Side-chain preferences of a minibinder against a DUF4276 family protein

The starting design was a 63-residue minibinder of two helices joined by a loop, and it lay against a largely helical site on a DUF4276 family protein from Planctomycetota. All structures and binding changes described here were computed, not measured.

Starting design: SERIRRARRLIKEMIIVAEAVQFLNERRAEEGSGDDAEDDEEEMEELLDTLAEKMQELAELLQ

Target: MSRVLALVEGQTEQAFVKQVLAPELSARGVFLTAALIGKPGRKGGIRPYEIVRGDILRLLKQDRQQFCTTMLDYYGLPAGWPGKAGGRGSPSSLAEHIEQAMRDDVAAAMGEGFTPTRFIPYIQMHEFEALLFSDPGVLAGVLDVPGLAETLQGIIAQCGEPERIDDSPEGAPSKRISQHSRRYNKVVHGTIAAQRIGLTRMRDRCPHFAAWLGGLGHLGSAAPG

The predicted pose of the binder on its target:
Amino acid sequence: MSRVLALVEGQTEQAFVKQVLAPELSARGVFLTAALIGKPGRKGGIRPYEIVRGDILRLLKQDRQQFCTTMLDYYGLPAGWPGKAGGRGSPSSLAEHIEQAMRDDVAAAMGEGFTPTRFIPYIQMHEFEALLFSDPGVLAGVLDVPGLAETLQGIIAQCGEPERIDDSPEGAPSKRISQHSRRYNKVVHGTIAAQRIGLTRMRDRCPHFAAWLGGLGHLGSAAPG
Amino acid sequence: SERIRRARRLIKEMIIVAEAVQFLNERRAEEGSGDDAEDDEEEMEELLDTLAEKMQELAELLQ
Repeated sequence: MSRVLALVEGQTEQAFVKQVLAPELSARGVFLTAALIGKPGRKGGIRPYEIVRGDILRLLKQDRQQFCTTMLDYYGLPAGWPGKAGGRGSPSSLAEHIEQAMRDDVAAAMGEGFTPTRFIPYIQMHEFEALLFSDPGVLAGVLDVPGLAETLQGIIAQCGEPERIDDSPEGAPSKRISQHSRRYNKVVHGTIAAQRIGLTRMRDRCPHFAAWLGGLGHLGSAAPG
Repeated sequence: SERIRRARRLIKEMIIVAEAVQFLNERRAEEGSGDDAEDDEEEMEELLDTLAEKMQELAELLQ
């Protein structure tokens, strides 16, 4: 049995962890909970790395038996975030470049005696809403907009896979949804859609997300090497 | 049964909406009045309407 704390940027990710991820991982002996970065309140965008880093280090020091993971959108990561510059290639390669830089920094800051596998950074490519494109029909049904399913399917056909829907101002997953549904509420509709779509479908369509979820699941039943 | 599965899904969705209401209420209490007060009021009304709609659906499903 393993306890894992996910540092998340916003309420949507907190609800996603609580309502969608945690039940699945509990069956594998992994207790996942979420904590918001910094104080509660109305905050836009992701905080500077030094703030997030401070939260990570504090949580790892408070409980030496707990794992710490993150769920942070690639979209809007501040300039200077470790590993953001110089990344190339697939969504997974971009995210892994950042994640490895974060692992290196945290390990250095924690120093001798720290077990590096206790920190599992995860960058969501490119936004949380990318996961919702795993099933355009279900997402369109939650939003109840005529013709939306075909529109969302067309976006996937153009991009190839949900994690490739990039972070351009008009092309970001969240912007594509809001362009066609004025009433879209990320917390409510996003979480309901994620719950209805389900993790099997999301893992099938989102390789980087699948790797993260698989890694977390193994914390409850890791076999000797 | 299908009716029970639909009711359970609806209840889970109502919980999601209710937690969004709770979060917004805590944010309003901590922030006080400010630039976002009118937007928060509108968001609260929308959330409560959504919750009421789902409660109505549940009541109809369980008749």

The binder's first helix supplied most of the interface. Its Ile16 rested on the target's Gln19, Thr191 and Ile192, while its Glu13 lay against Ile192 and formed a salt bridge with Arg196. Binder Glu19 paired with the target's Lys18 and hydrogen-bonded to Gln19. Binder Lys12 and Phe23 leaned on the target's Gln195 and Gln11, respectively, and binder Arg9 and Lys54 sat near the like charge of Arg196. Each mutant was made from, and compared with, the best design so far, here called the template.

The first mutant changed Ile16 to Phe, and the predicted verdict was weaker binding. Isoleucine had nestled among the target's Gln19, Thr191 and Ile192, whereas the mutant could not be placed reliably. A rigid ring may suit that space less well than a compact, branched side chain.

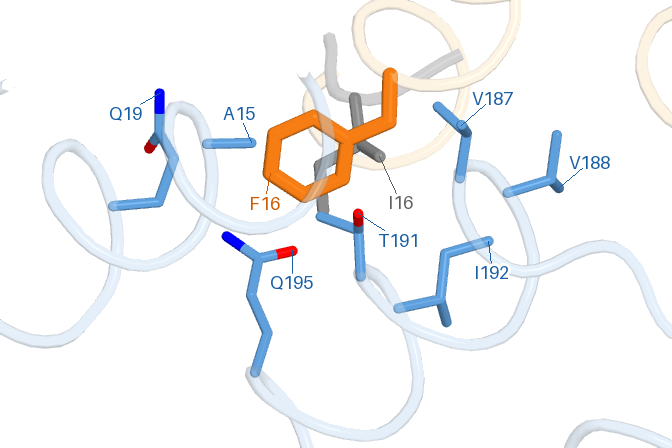
Ile16 to Phe near the target's Gln19, Thr191 and Ile192, with the old side chain gray, the new one orange and target residues blue. Each close-up shows one of several predicted models, with close polar atoms joined by dashes; the text goes by what most predictions agree on, which may be fewer bonds.

When the binder took on Glu19 to Asp and Asp35 to Glu, the predicted result was improved binding. The shorter Asp19 kept the salt bridge to the target's Lys18 and the hydrogen bond to Gln19, though it no longer packed against Lys18. Position 35, in the loop, made no lasting contact before or after. The contacts did not explain the gain, and both mutations entered the template.

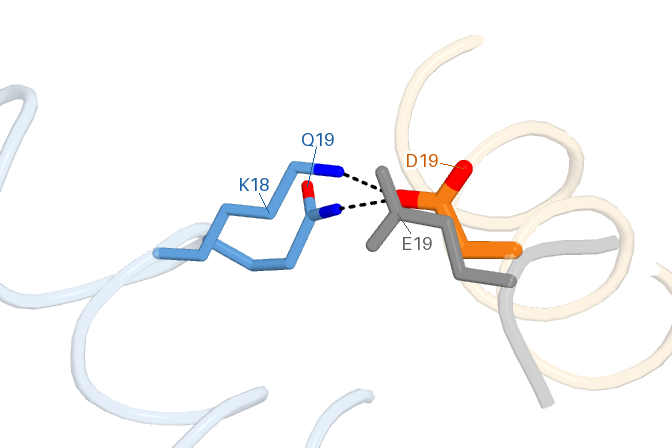
Glu19 to Asp beside the target's Lys18 and Gln19.

Predicted affinity for the mutant with Ile16 to Gln and Glu31 to Gly fell steeply, and no dependable pose emerged. Glutamine put a polar amide where hydrocarbon had met the target's Ile192. Glycine removed a salt bridge to the target's Arg42 and may also have loosened the first helix. Either could have been responsible.

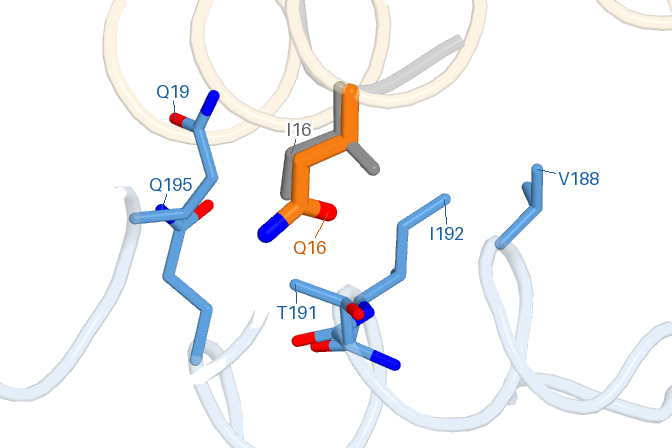
Ile16 to Gln, overlaid on the template's pose, near the target's Gln19, Thr191 and Ile192.

The mutant combining Glu13 to Leu, Ala20 to Ser, Glu31 to Ile and Glu43 to Arg performed far worse than the template in the predictions. Its position on the target was uncertain. Binder Ala20 and Glu43 had only grazed the surface, but Glu13 and Glu31 had paired with the target's Arg196 and Arg42. Replacing these acids with uncharged side chains was a plausible cause.

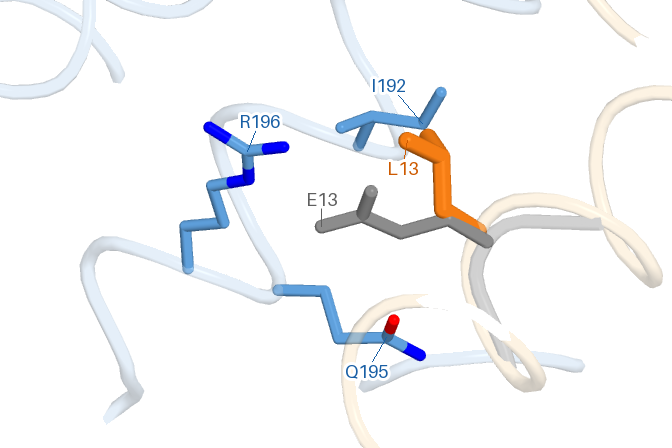
Glu13 to Leu, overlaid on the template's pose, near the target's Ile192, Gln195 and Arg196.

Next came Lys54 to His, a predicted regression from the template. This lysine on the second helix had sat near the target's Arg196, so a mostly neutral histidine might have eased repulsion. Instead the complex lost its well-defined arrangement, which the contacts did not account for.

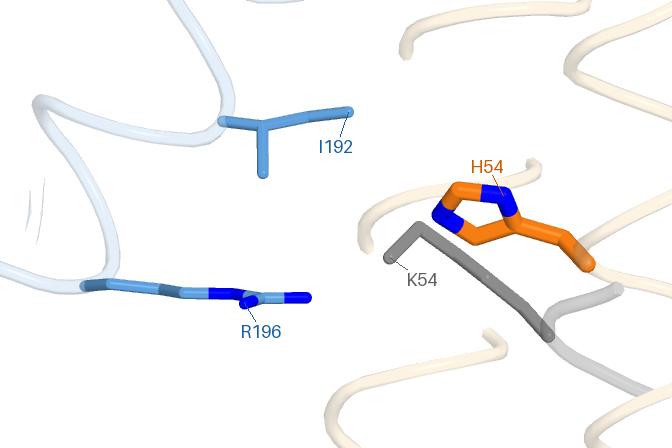
Lys54 to His near the target's Ile192 and Arg196.

For Ile16 to Thr, Arg27 to Pro, Glu31 to Arg and Asp36 to Gly together, the prediction was much weaker binding. No reliable pose was found. Threonine offered less hydrophobic surface to the target's Ile192, and proline probably disturbed the first helix. Binder Glu31 and Asp36 had both formed salt bridges with the target's Arg42, which the replacements could not do.

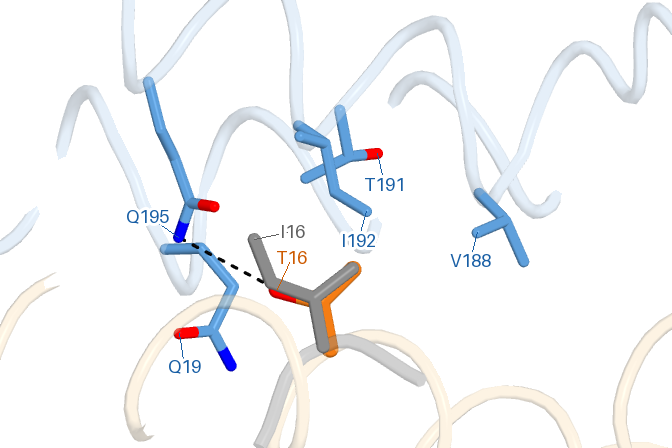
Ile16 to Thr near the target's Gln19, Thr191 and Ile192.

Giving the binder Arg9 to Leu, Ile16 to Leu, Asp36 to Glu and Glu43 to Met led to a large predicted loss of binding. The mutant had no trustworthy placement. Leucine at 16 kept the size of isoleucine but moved its branch, perhaps spoiling the fit against the target's Thr191 and Ile192. The other mutations, near the target's Arg196, Arg42 and Asn185, could also have contributed.

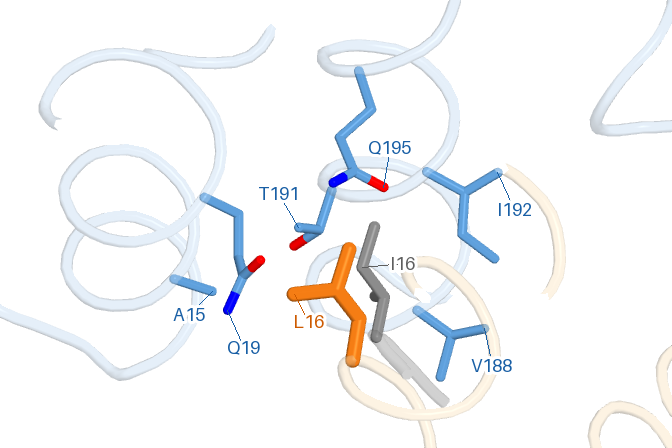
Ile16 to Leu near the target's Gln19, Thr191 and Ile192.

Predicted affinity for the Thr50 to Ile mutant went up. The threonine, on the second helix, had made no persistent contact, whereas isoleucine packed against the target's Val188. Elsewhere, binder Arg9 came to rest on the target's Arg196. The larger, nonpolar side chain probably helped by covering the hydrophobic valine, and Ile50 was carried forward.

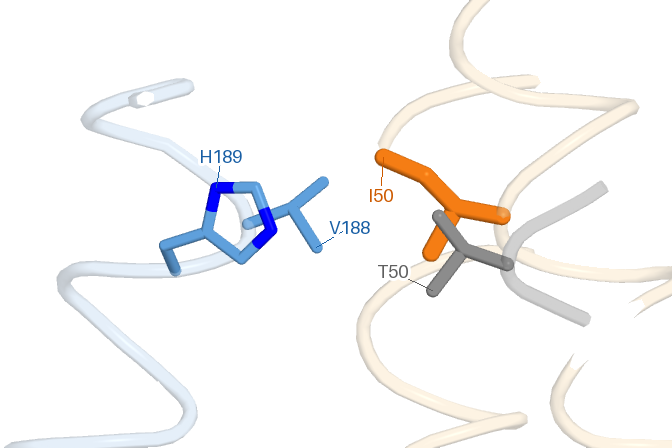
Thr50 to Ile beside the target's Val188 and His189.

The mutant bearing Glu13 to Leu, Ile16 to Thr, Phe23 to His and Lys54 to Met was predicted to fare far worse than the template. It could not be positioned with confidence. It gave up the acid facing the target's Arg196 and altered the side chains resting on Ile192, Gln11 and Leu36, so no single cause could be assigned.

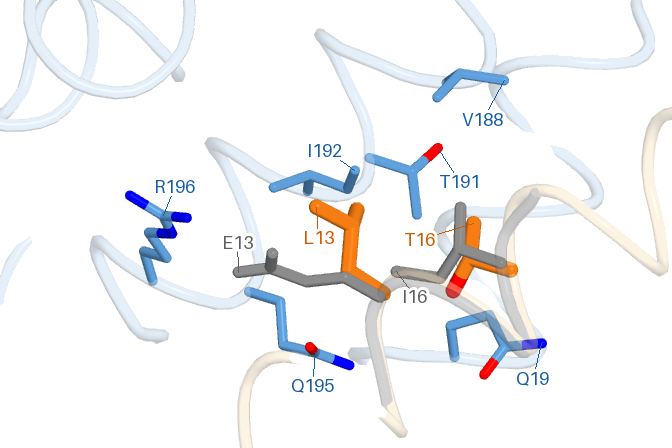
Ile16 to Thr and Glu13 to Leu, overlaid on the template's pose, near the target's Thr191, Ile192 and Arg196.

The combination of Glu31 to Lys, Glu43 to Val and Leu47 to Ile was a step back in predicted binding. Ile47 packed on the target's Val188, which leucine had only brushed, and position 43 still just reached Asn185. However, Lys31 lost the packing and salt bridge that glutamate had made with the target's Arg42, and binder Arg27 also left that arginine's vicinity. The charge reversal may have outweighed the added packing.

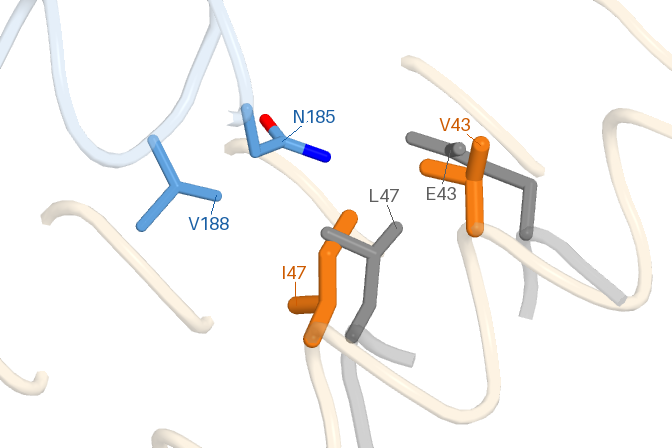
Leu47 to Ile and Glu43 to Val near the target's Asn185 and Val188.

For Phe23 to Tyr, the predicted verdict was essentially no difference. Both rings lay on the target's Gln11 and Leu36, and the added hydroxyl found no hydrogen-bonding partner there. Binder Arg9 stopped packing on the target's Arg196, with little apparent cost. The template kept phenylalanine.

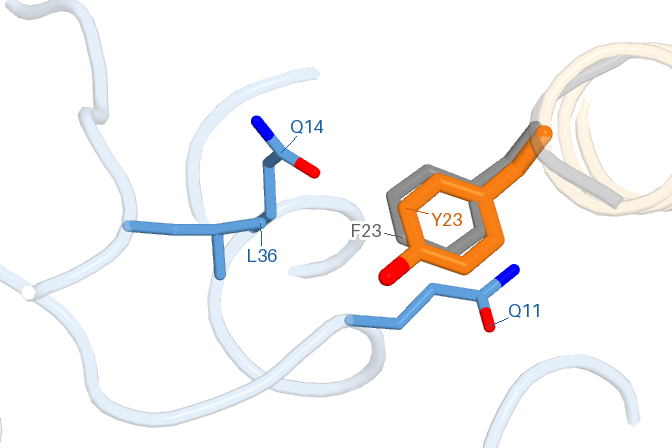
Phe23 to Tyr near the target's Gln11, Gln14 and Leu36.

Once the binder took on Lys12 to Arg, Glu26 to Lys and Glu46 to Gln, predicted binding improved. Arg12 leaned on the target's Gln195 as lysine had, and position 26 still made no steady contact. Glu46 had only skimmed the target, but Gln46 packed on Asn185 and hydrogen-bonded to it and to the backbone of Arg183. An amide can both donate and accept hydrogen bonds, making this the likeliest contributor, though it was not tested alone. All three mutations were retained.

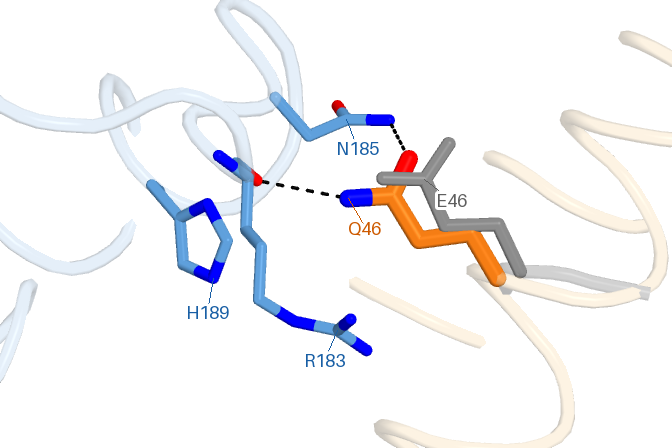
Glu46 to Gln near the target's Arg183, Asn185 and His189.

Predicted affinity for the mutant with Ile16 to Leu and Ile50 to Val dropped sharply. Leu16 still met the target's Gln19 and Thr191 but lost Ile192, and the shorter Val50 scarcely reached Val188. Hydrogen bonds from binder Asp19 to the target's Gln19 and from binder Gln46 to the Arg183 backbone also disappeared. Two conservative substitutions thus seemed to loosen both helices' hold on the hydrophobic patch.

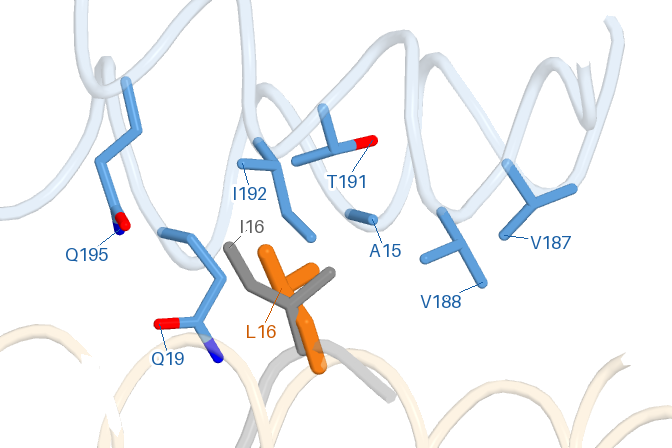
Ile16 to Leu near the target's Gln19, Thr191 and Ile192.

The mutant with Ile16 to Pro, Val17 to Ile, Glu30 to Arg and Glu31 to Leu performed much worse than the template in the predictions. No credible pose was obtained. In the template, positions 17, 30 and 31 had little or no contact with the target. Proline was the leading suspect, since it removed the side chain lying on the target's Thr191 and Ile192 and cannot donate a helical backbone hydrogen bond.

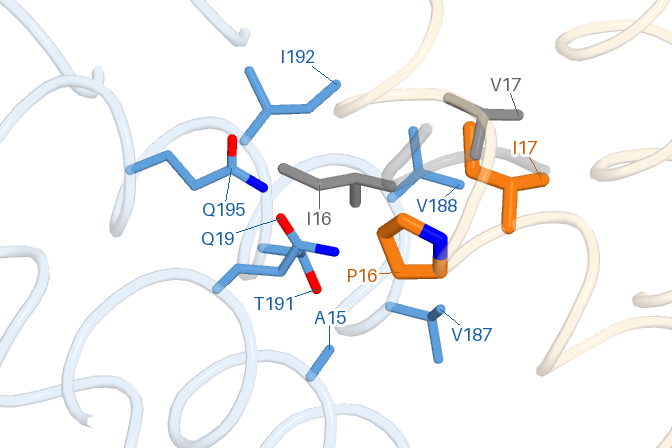
Ile16 to Pro and Val17 to Ile near the target's Val188, Thr191 and Ile192.

Ile16 to Tyr was a large predicted regression from the template. Tyrosine kept the packing on the target's Gln19, Thr191 and Ile192 and added a hydrogen bond to Gln195. Binder Glu43 also gained a hydrogen bond to the target's Asn185, and binder Ile50 reached His189. These contacts did not explain the loss, although, as with phenylalanine, the ring may have been an awkward fit.

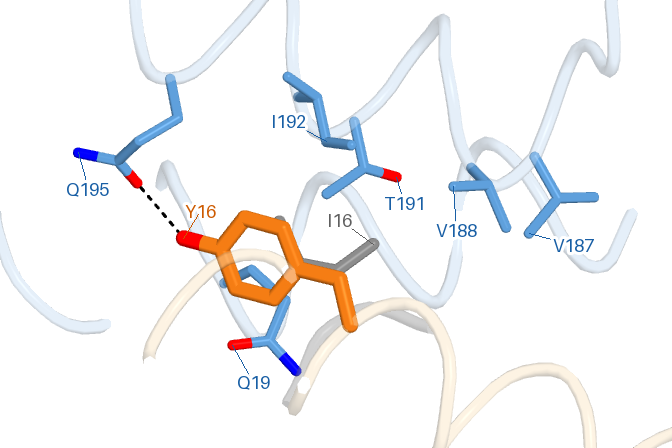
Ile16 to Tyr near the target's Gln19, Thr191, Ile192 and Gln195.

For Glu13 to Asp, Gln22 to Arg, Phe23 to Glu and Leu47 to Arg together, the prediction was stronger binding. Asp13 preserved the contacts with the target's Ile192 and Arg196, while Arg22, replacing a glutamine with no steady contact, approached the like charge of Lys18. Position 23 traded ring packing on the target's Gln11 and Leu36 for a hydrogen bond from its own backbone to Gln11. Arg47 reached further than leucine, lying across the target's Val187 and Val188 and hydrogen-bonding to Gln11.

Elsewhere, binder Ile16, Asp19 and Glu43 gained contacts with the target's Gln195, Lys18 and Asn185, respectively, while Gln46 lost its bond to the Arg183 backbone. Arginine's long hydrocarbon stem and polar tip offered an attractive explanation, but the effects could not be separated. All four mutations were kept.

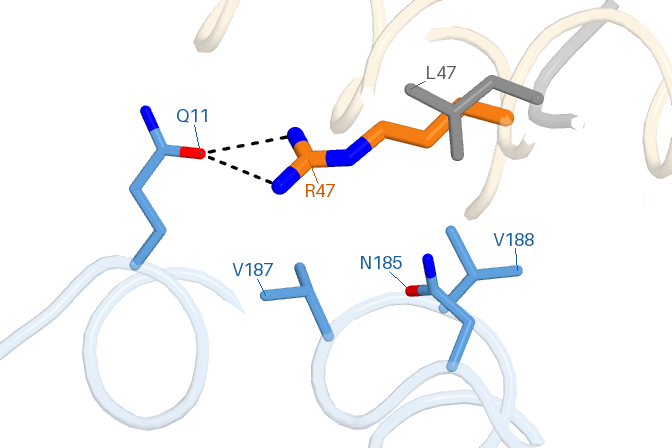
Leu47 to Arg near the target's Gln11, Val187 and Val188.

This mutant was the best design overall, with a confidently modelled interface and far better predicted binding than the starting design.

Final design: SERIRRARRLIRDMIIVADAVRELNKRRAEEGSGEDAEDDEEEMEQRLDILAEKMQELAELLQ

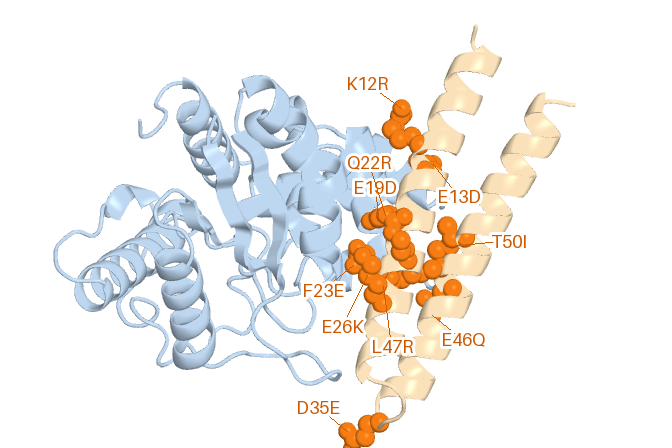
The final complex, with the target pale blue, the binder pale orange and side chains that differ from the start shown as orange spheres.

Taken together, the predictions favored closely fitted hydrophobic side chains surrounded by polar contacts. The core was binder Ile16 against the target's Thr191 and Ile192, and binder Ile50 against Val188, which Val17 and the stem of Arg47 also covered. Around it, the favored design placed acids at binder positions 13 and 19, facing the target's Arg196 and Lys18, and at 35 and 53, facing Lys43 and Arg183. Binder Glu43 and Gln46 hydrogen-bonded to the target's Asn185, and Arg47 to Gln11, while position 23 did not need a ring.

The predictions argued most clearly against replacing Ile16: aromatic residues lost on their own, and every other replacement lost in combination. They also disfavored histidine at 54 and, less certainly because other mutations were present, a shorter side chain at 50, prolines in the first helix, and removal of the acids at 13 and 31.